Biochemist: The target is YlqD protein from Bacillaceae, possibly a single domain of it, and the binder is a nanobody.
Target sequence: MKILQTVVVKQILTENSRNELLEKYRSKKRQLEKETDQLRFELRKFEKSKKFQPENVRKHFEKEIQMRQEKIKLLDFQCEQLHMLPLGSELKETEVQALIDVNVGDRWDELVNGKTIIIKDGIVAEIRER
Starting nanobody, numbered straight along the chain: EVQLQASGGGLVQPGGSLRLSCAASGIIFSGYIMSWYRQAPGKQREVVATIPSARITIYQDSVEGRFTISRDMAKNTVYLQMNSLKPEDTAVYFCNAEDVWDLDIEYWGQGTQVTVSS

The two are predicted to dock like this:
Amino acid sequence: MKILQTVVVKQILTENSRNELLEKYRSKKRQLEKETDQLRFELRKFEKSKKFQPENVRKHFEKEIQMRQEKIKLLDFQCEQLHMLPLGSELKETEVQALIDVNVGDRWDELVNGKTIIIKDGIVAEIRER
Amino acid sequence: EVQLQASGGGLVQPGGSLRLSCAASGIIFSGYIMSWYRQAPGKQREVVATIPSARITIYQDSVEGRFTISRDMAKNTVYLQMNSLKPEDTAVYFCNAEDVWDLDIEYWGQGTQVTVSS
């Protein structure tokens, strides 16, 4: 019988991977900034038009704007953290799903212990069992 | 050429439901604010519901809780689910697309008639 198991993927921090991560965070930040600008412009259009009650309109838009501002703050913090980490640090990158076999006689606790994949510059450098 | 094709109108009894569709061609929704308007005989056209480029839906007070606006970005289609219909909802319903950044760019669809009568 096969089941899904979550496998943690960590990346070793090199100069190259640091730069790639920084650009990834900066790209996400730029997208969130564009969305925030559009939301602010749309809010101004609705307030001017008076098609709807102003307080209801403002509440909806301000919620969406605030959510994006908090994500931007997190990205800024992550960029600062990334600059401070020494090269060789292991950073959690993502999780993937693996199909694993379950057989009669398996120790359940050993079976469900997660694996970790270590990547260095796009190459699998290590697979840690348990 | 931009075209907005509204459909799904009809005659229903009070308390009934209808779903309107507005299929768009010639625009990509991400740059447009989509809205439904209605115009009853002898009345000014009024906004009913709007769905900006964000995950925001905004309704006229008289329809909130009864109507739901939604859109399918892949199909370039906007929907208006109308529940608990009342005789005062009787109107021609129009789909509207308004450019987010340019106040002068706006498109209207042909109307679809909704009649709520016993």
């Amino acid at each position: 019988m096969k089941i899904l198991q979550t496998v943690v993927v960590k990346q070793i921090l090199t100069e190259n991977s640091r730069n790639e991560l920084l650009e990834k965070y900066r790209s996400k930040k730029r997208q969130l900034e564009k969305e925030t600008d559009q939301l602010r412009f749309e809010l101004r259009k609705f307030e001017k038009s008076k098609k709807f009650q102003p307080e209801n309109v403002r509440k909806h838009f301000e919620k969406e704007i605030q959510m994006r501002q908090e994500k931007i703050k997190l990205l800024d913090f992550q960029c600062e953290q990334l600059h401070m980490l020494p090269l060789g640090s292991e950073l959690k990158e993502t999780e993937v799903q693996a199909l694993i076999d379950v057989n009669v006689g398996d120790r359940w606790d050993e079976l469900v212990n997660g694996k970790t994949i270590i990547i260095k510059d796009g190459i699998v450098a290590e697979i840690r069992e348990r | 050429e931009v075209q907005l094709q509204a459909s799904g109108g009809g005659l229903v009894q009070p308390g009934g439901s209808l779903r309107l569709s507005c299929a768009a061609s010639g625009i990509i929704f991400s740059g447009y604010i989509m809205s439904w308007y209605r115009q009853a005989p002898g009345k000014q056209r009024e906004v009913v519901a709007t769905i900006p480029s964000a995950r925001i839906t905004i309704y006229q007070d008289s329809v909130e809780g009864r109507f739901t606006i939604s859109r399918d970005m892949a199909k370039n289609t906007v929907y208006l689910q109308m529940n608990s219909l009342k005789p005062e909802d009787t109107a021609v319903y129009f789909c509207n697309a308004e450019d987010v950044w340019d106040l002068d760019i706006e498109y209207w669809g042909q109307g679809t008639q909704v009649t709520v009568s016993s």
The structures are computer models and the binding effects are estimates drawn from them; no experiment has tested either. Take p.Leu103Pro first, in CDR3. Does this design still hold onto the target as well as the starting one, our first reference?

Structural biologist: Yes, just as well, according to the prediction, so the reference stays as it is. In the reference, Leu103 packs against the target's Lys45. The model of the Pro103 design is too uncertain to show what replaces that contact. The level result suggests that the leucine's contact with Lys45 contributes little.

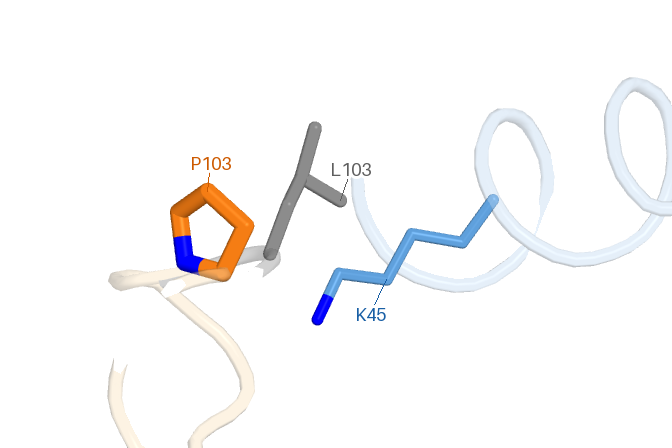
Close-up of p.Leu103Pro, with the old side chain in gray, the new one in orange and the target's Lys45 in blue. Throughout, dashed lines are the polar contacts of just the one model drawn; the text counts only contacts that most of the models share.

Biochemist: Next, p.Ile33Trp + p.Thr57Ser + p.Ile58Leu + p.Val100Phe, which touches all three CDRs. Is binding to the target predicted to be enhanced?

Structural biologist: No, it is predicted to be diminished, and the starting design remains the reference. There, Ile33 packs on the target's Glu42 and Phe46, Ile58 on Phe52 and Val57, and Val100 on Gln38 and Glu42, while Thr57 only grazes His60. The new complex isn't modelled clearly enough to read its contacts. Two of the changes bring in bulky aromatics, which may fit poorly, but nothing here separates the four.

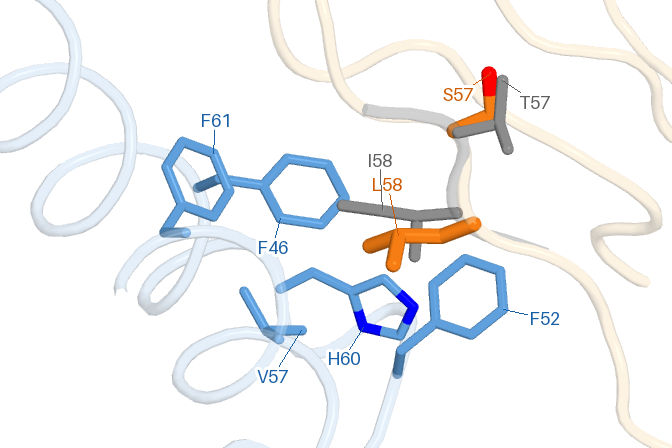
Close-up of p.Ile58Leu and p.Thr57Ser, with the target's Phe46, Phe52, Val57, His60 and Phe61.

Biochemist: Now p.Ile58Leu alone, in CDR2. Claim: it is a better binder than the reference. Agree or disagree?

Structural biologist: Agree; it is predicted to bind better, and it becomes the new reference. Ile58 packs on the target's Phe52 and Val57. Leu58 keeps both and also reaches Phe46 and His60. Elsewhere, the binder's Ser53 now packs on Gln38, while Glu98 loses its salt bridge with Lys51. The likely reason for the predicted gain is the wider nonpolar contact made by leucine.

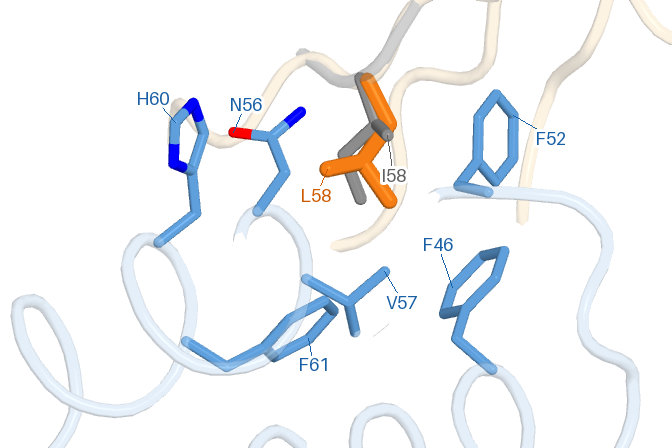
Close-up of p.Ile58Leu, with the target's Phe46, Phe52, Asn56, Val57, His60 and Phe61.

Biochemist: With Leu58 in place, what is expected to happen to binding when the binder carries p.Val100Pro, in CDR3?

Structural biologist: Binding probably deteriorates, on these predictions, so the Leu58 design stays the reference. Position 100 itself doesn't explain it: valine and proline both pack on the target's Gln38 and Glu42. Nearby, the binder's Trp101 gains packing on Asp37, but the backbone of Ser30 loses its hydrogen bond to Gln38. That lost bond may be part of the cost.

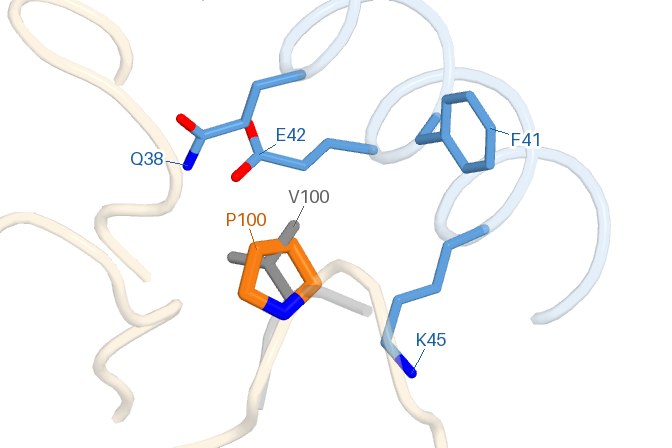
Close-up of p.Val100Pro, with the target's Gln38, Phe41, Glu42 and Lys45.

Biochemist: Then p.Ile33Thr + p.Ile56Val + p.Leu58Thr + p.Glu98Gly. Relative to the reference, would these be expected to raise or lower predicted binding?

Structural biologist: Lower it, most likely, and by a large margin in the predictions. The reference is unchanged. In it, Ile33 packs on the target's Phe46, Ile56 on His60, Phe61 and Glu64, and Leu58 on Phe46, Phe52, Val57 and His60. Glu98 pairs with Lys45 in a salt bridge. The new contacts can't be read with any confidence, but glycine has no charge to offer Lys45, and threonine is less greasy than the isoleucine or leucine it replaces. How much each change costs is unknown.

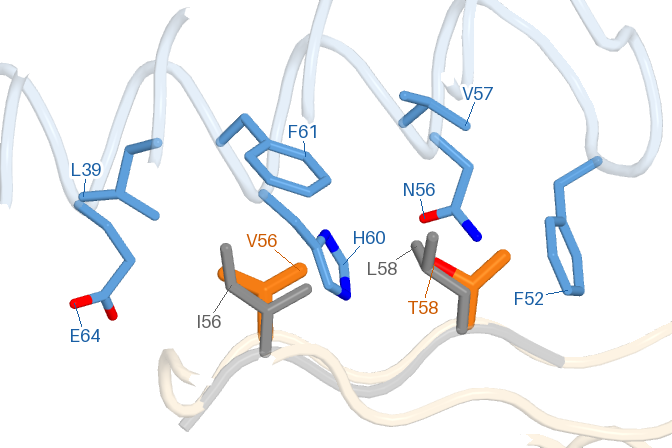
Close-up of p.Leu58Thr and p.Ile56Val, laid onto the earlier design's pose, with the target's Leu39, Phe52, Asn56, Val57, His60, Phe61 and Glu64.

Biochemist: Four neighbors in CDR2 change next: p.Pro52Ala + p.Ser53Thr + p.Ala54Leu + p.Ile56Val. Does this design still hold onto the target as well as before?

Structural biologist: Yes, and even better, by prediction; all four join Leu58 in the new reference. Ala52 makes only light contact where Pro52 packed on the target's Phe46 and Phe61. Thr53 keeps the hydrogen bonds to Glu42 and adds one to Gln38. Position 54 shifts from Glu64, touched by alanine, to Glu35, Gln38 and Leu39, covered by leucine. Val56 keeps the contacts of Ile56 with His60, Phe61 and Glu64. Elsewhere, Ser30 loses its backbone hydrogen bond to Gln38, and Val100 trades Gln38 for Phe41. The larger nonpolar side chain at 54 plausibly helps, but the gain belongs to the set.

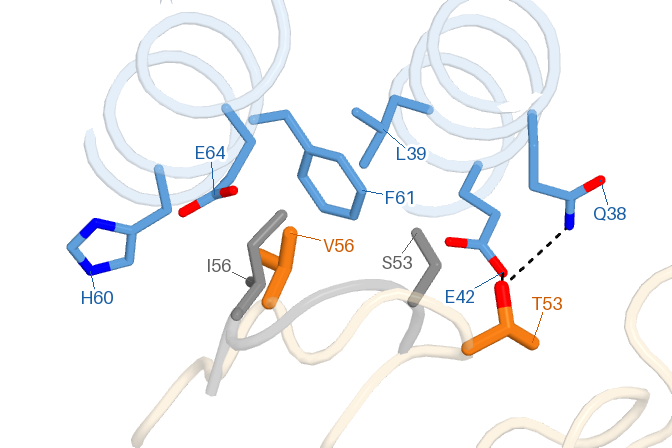
Close-up of p.Ile56Val and p.Ser53Thr, with the target's Gln38, Leu39, Glu42, His60, Phe61 and Glu64.

Biochemist: From that reference, p.Val56Leu. Is binding to the target predicted to be enhanced?

Structural biologist: No, diminished, the predictions say, so Val56 stays. Valine and leucine are both nonpolar, and both pack on the target's His60, Phe61 and Glu64. The listed contacts don't explain the drop.

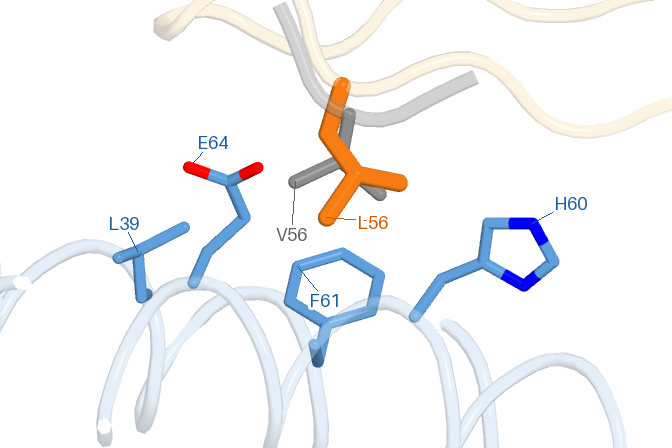
Close-up of p.Val56Leu, with the target's Leu39, His60, Phe61 and Glu64.

Biochemist: Next, p.Arg55Gly + p.Trp101Tyr, one change in CDR2 and one in CDR3. Claim: this design is a better binder than the reference. Agree or disagree?

Structural biologist: Agree; it is predicted to bind better, and both changes are carried forward. Neither Arg55 nor Gly55 shows a steady contact with the target. Trp101 packs on the target's Phe41; Tyr101 keeps that and adds a hydrogen bond to Gln38. Ala52 now packs properly on Phe46, while Leu103 loses its packing on Lys45. Tyrosine, both aromatic and polar, seems to suit Phe41 and Gln38 together, though the pair wasn't separated.

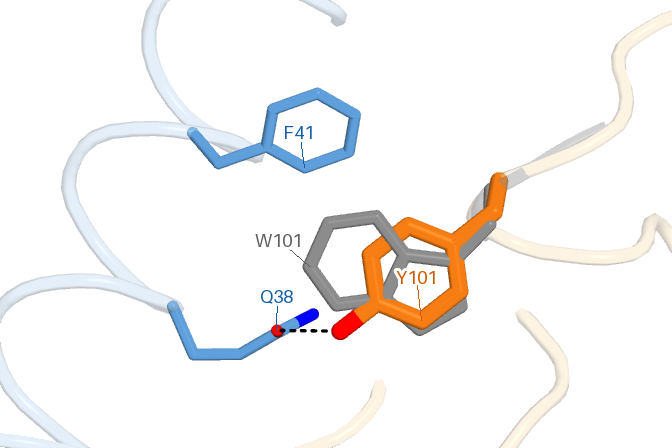
Close-up of p.Trp101Tyr, with the target's Gln38 and Phe41.

Biochemist: What is expected to happen to binding when this new reference carries p.Thr53Glu, in CDR2?

Structural biologist: Binding probably deteriorates, as modelled, and Thr53 is retained. Thr53 hydrogen-bonds to the target's Gln38 and Glu42, and its backbone also bonds to Glu42. Glu53 keeps the Gln38 bond and the backbone bond, but puts a negative charge close to Glu42, itself negative. Repulsion between them is the probable reason. Val100 also stops packing on Glu42.

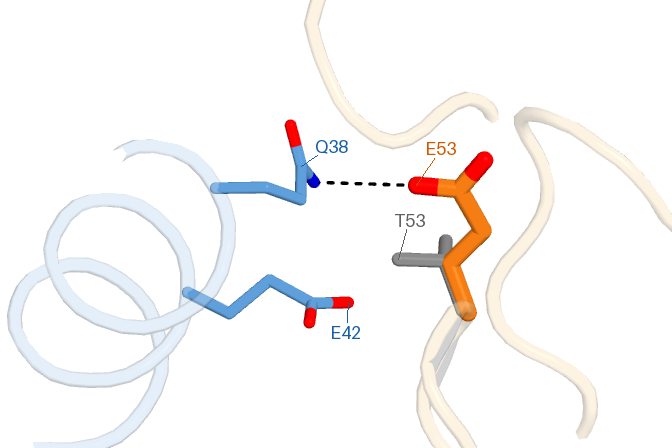
Close-up of p.Thr53Glu, with the target's Gln38 and Glu42.

Biochemist: Now p.Thr53Ile + p.Leu58Phe, both in CDR2. Relative to the reference, would they be expected to raise or lower predicted binding?

Structural biologist: Lower it, most likely, and the predicted drop is severe; the reference holds. Ile53 keeps its backbone hydrogen bond to the target's Glu42 and still packs there, but it has lost the side-chain bonds to Gln38 and Glu42. A nonpolar side chain can't replace those. Phe58 retains all of Leu58's contacts and adds Phe61, and there are small gains at Ala52, Glu98 and Asp99. More contacts evidently don't guarantee a better prediction, and the two changes can't be judged apart.

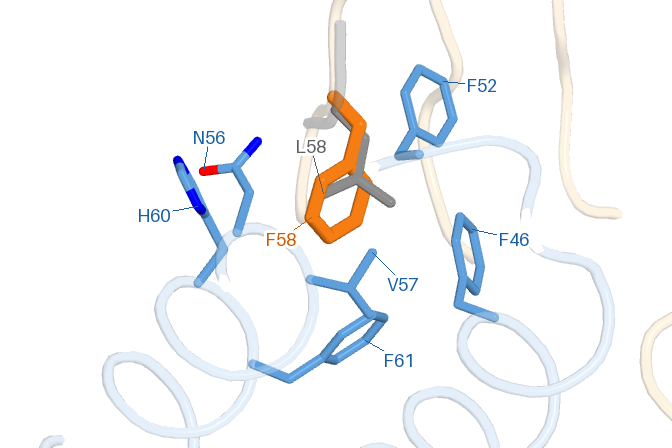
Close-up of p.Leu58Phe, with the target's Phe46, Phe52, Asn56, Val57, His60 and Phe61.

Biochemist: Next comes p.Leu54Arg + p.Thr57Asn + p.Leu58Thr + p.Asp99Glu. Does this design still hold onto the target as well as before?

Structural biologist: No, it is predicted to hold on far less well, so none of the four is kept. In the reference, Leu54 packs on the target's Glu35, Gln38 and Leu39, and Leu58 on Phe46, Phe52, Val57 and His60. Thr57 and Asp99 make only slight contact, with His60 and Lys45. The model gives no dependable view of the replacements. Putting polar or charged side chains where two leucines made nonpolar contacts is a reasonable suspect, but not an isolated cause.

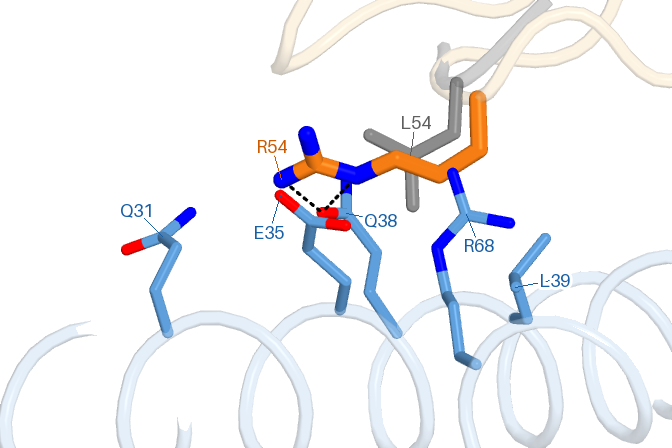
Close-up of p.Leu54Arg, with the target's Gln31, Glu35, Gln38, Leu39 and Arg68.

Biochemist: Then p.Ile33His + p.Thr50Tyr + p.Leu54Met + p.Val100Pro, again spread over the three CDRs. Is binding predicted to be enhanced?

Structural biologist: No, strongly diminished in the predictions, and the reference stands. His33 packs on the target's Glu42, whereas Ile33 packs on Lys45 and Phe46. Tyr50 keeps Thr50's packing on Phe46 and Phe52, and Met54 keeps all of Leu54's contacts. Pro100 just skims Phe41 and Lys45, where Val100 packs on Phe41 and Glu42. Ala52 also loses Phe46, and Thr53 loses its bond to Gln38 and its backbone bond to Glu42. Those scattered losses may add up, but no single change can be blamed.

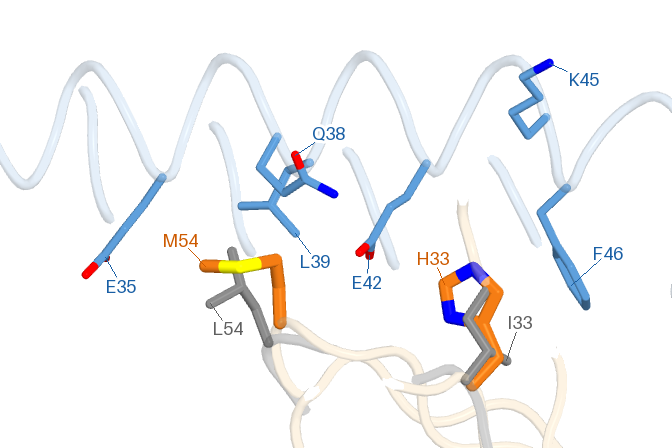
Close-up of p.Leu54Met and p.Ile33His, with the target's Glu35, Gln38, Leu39, Glu42, Lys45 and Phe46.

Biochemist: Take p.Ile33Phe by itself, in CDR1. Claim: it is a better binder than the reference. Agree or disagree?

Structural biologist: Disagree; it's predicted to be about equal, so Ile33 remains. Phe33 still packs on the target's Phe46 but exchanges Lys45 for Glu42. Ala52 loses its packing on Phe46, Thr53 its hydrogen bond to Gln38, and Glu98 its salt bridge with Lys45. The listed contacts would suggest a loss, so they don't account for the level result. A large nonpolar side chain at least appears tolerated here.

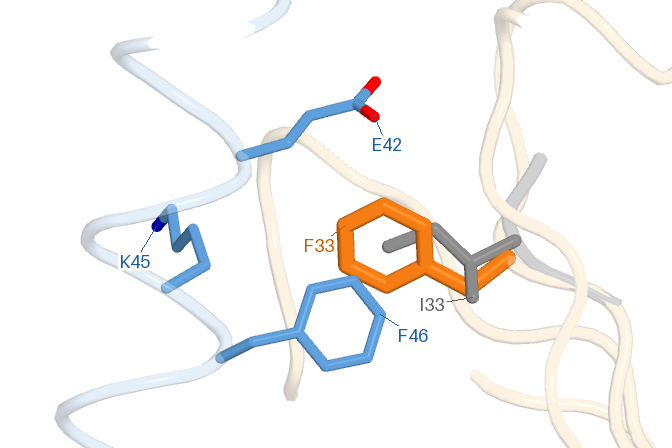
Close-up of p.Ile33Phe, with the target's Glu42, Lys45 and Phe46.

Biochemist: What is expected to happen to binding when the binder carries p.Ile33Arg + p.Tyr101Leu?

Structural biologist: Binding probably deteriorates badly, if the models are right, and the reference is kept. Arg33 does form a salt bridge with the target's Glu42 and still packs on Phe46. But Leu101 has no steady contact, where Tyr101 packed on Phe41 and hydrogen-bonded to Gln38. Glu98 also loses its salt bridges with Lys45 and Lys51. The new charge pair evidently doesn't offset those losses, though the two changes remain entangled.

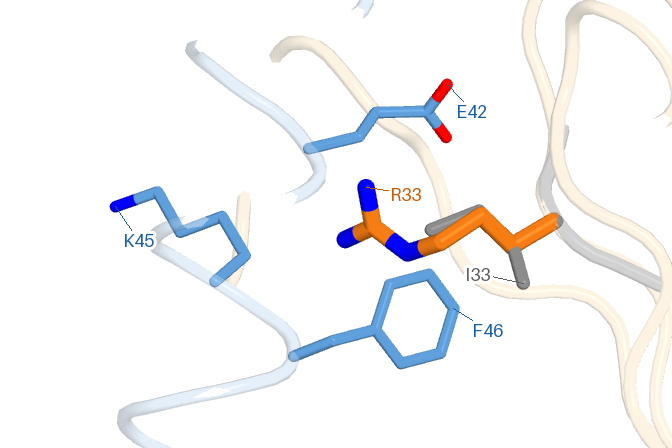
Close-up of p.Ile33Arg, with the target's Glu42, Lys45 and Phe46.

Biochemist: Now p.Leu58Gly + p.Tyr101Ser, in CDR2 and CDR3. Relative to the reference, is this design expected to raise or lower predicted binding?

Structural biologist: Lower it, most likely, and by a wide predicted margin; the reference is untouched. Gly58 merely brushes the target's Phe52, while Leu58 packs on Phe46, Phe52, Val57 and His60. Ser101 gives up Tyr101's contacts with Gln38 and Phe41 for a faint one with Lys45. Val100 loses Phe41 too, though Glu98 gains packing on Lys45. Both replacements are much smaller, which probably leaves the target's nonpolar surface poorly covered.

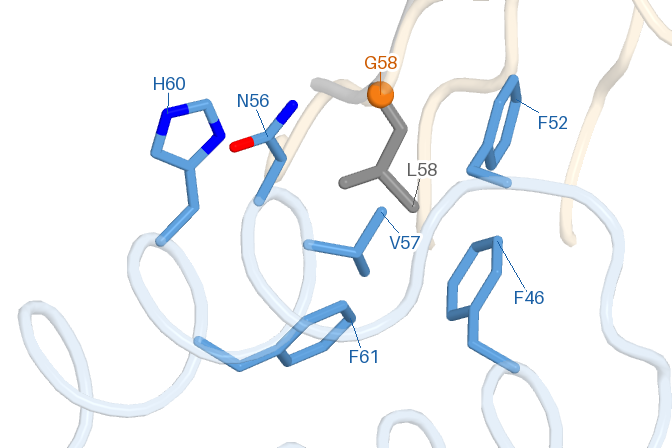
Close-up of p.Leu58Gly, with the target's Phe46, Phe52, Asn56, Val57, His60 and Phe61.

Biochemist: Next, p.Val100Pro alone, this time in the current reference. Does it still hold onto the target as well as before?

Structural biologist: Yes, just as well, the prediction suggests, so Val100 stays without being clearly superior. Val100 packs on the target's Phe41 and Glu42; Pro100 makes only glancing contact with Gln38, Phe41, Glu42 and Lys45. In the earlier Leu58 design, the same change was predicted to hurt. There it came with loss of the Ser30 backbone bond to Gln38, which the present reference already lacks. That may be why the outcomes differ.

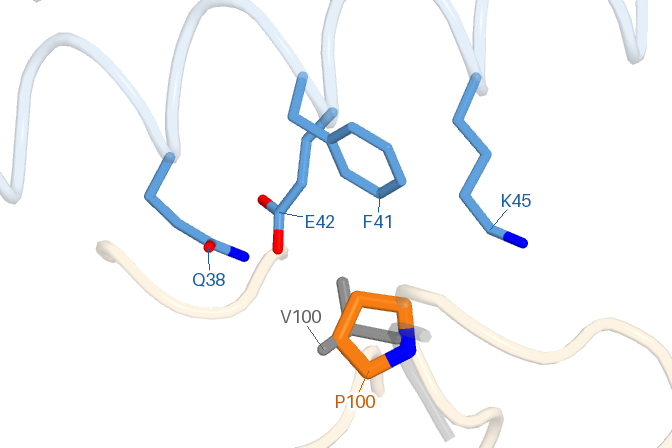
Close-up of p.Val100Pro, with the target's Gln38, Phe41, Glu42 and Lys45.

Biochemist: And p.Leu54Val + p.Val100Pro + p.Tyr101Asn + p.Leu103Ser. Is binding predicted to be enhanced?

Structural biologist: No, it is predicted to be diminished, and the reference is kept. Val54 holds the same target residues as Leu54: Glu35, Gln38 and Leu39. Pro100 packs on Glu42 but not Phe41. Asn101 barely meets Phe41 and loses Tyr101's hydrogen bond to Gln38, while Ser103 gains one to Lys45. Ile33 picks up Glu42, but Ala52 loses Phe46 and Thr53 loses its bond to Gln38. Asparagine isn't aromatic, so weaker contact with Phe41 may contribute, within a result shared by four changes.

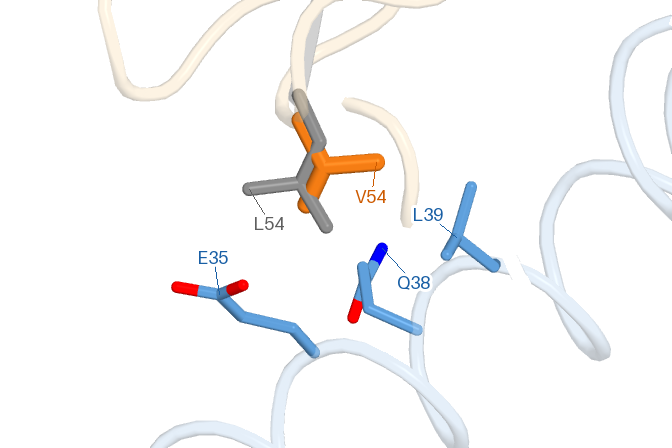
Close-up of p.Leu54Val, with the target's Glu35, Gln38 and Leu39.

Biochemist: Which design ends up best overall?

Structural biologist: The one that took up p.Arg55Gly + p.Trp101Tyr. Against the starting nanobody it carries p.Pro52Ala + p.Ser53Thr + p.Ala54Leu + p.Arg55Gly + p.Ile56Val + p.Ile58Leu + p.Trp101Tyr. It is predicted to bind far better than the start, with moderate confidence in the modelled interface.
Final nanobody: EVQLQASGGGLVQPGGSLRLSCAASGIIFSGYIMSWYRQAPGKQREVVATIATLGVTLYQDSVEGRFTISRDMAKNTVYLQMNSLKPEDTAVYFCNAEDVYDLDIEYWGQGTQVTVSS

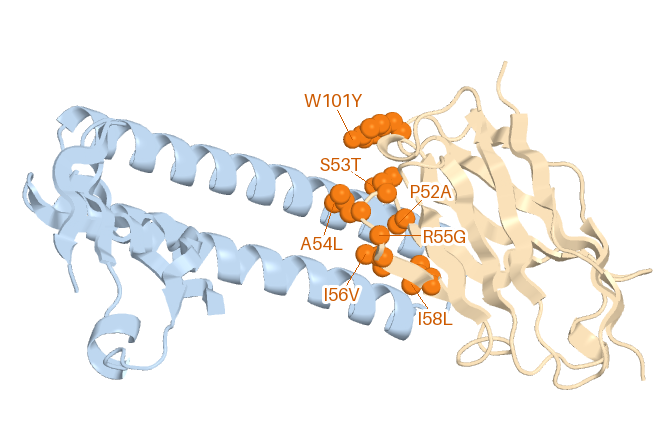
The whole final complex, with the target in pale blue, the binder in pale orange and the side chains that differ from the start as orange spheres.

Biochemist: So what does this target want from a binder?

Structural biologist: The predictions favor a mostly nonpolar CDR2 with a few well-placed polar groups. Position 58 has the clearest support: leucine is predicted to beat isoleucine on its own, covering the target's Phe46, Phe52, Val57 and His60. Threonine, glycine and phenylalanine there all appear in designs predicted to be much poorer, but always with other changes. Valine suits 56, and leucine alone is predicted to be worse there. Leucine at 54 covers Leu39 and its neighbors; valine and methionine keep those contacts, so their mixed designs don't condemn them.

Biochemist: And the polar and charged positions?

Structural biologist: Threonine at 53 serves Gln38 and Glu42, and the clearest thing to avoid is a negative charge there. At 101, tyrosine is favored for meeting both Phe41 and Gln38; leucine, serine and asparagine lose most of that, though only in combined changes. Glu98 looks worth keeping opposite Lys45 and Lys51, since the one design without it is predicted to fare far worse, again among other changes. At 33, isoleucine or phenylalanine is predicted to serve about equally, while polar or charged replacements appear only in poorer-ranked mixed designs. Position 100 depends on its surroundings, and 103 tolerates proline, at least in the starting design. Tyr37, Val47 and Gln60 also touch the target's Lys51 or Phe52, but they were never varied, so their importance remains open.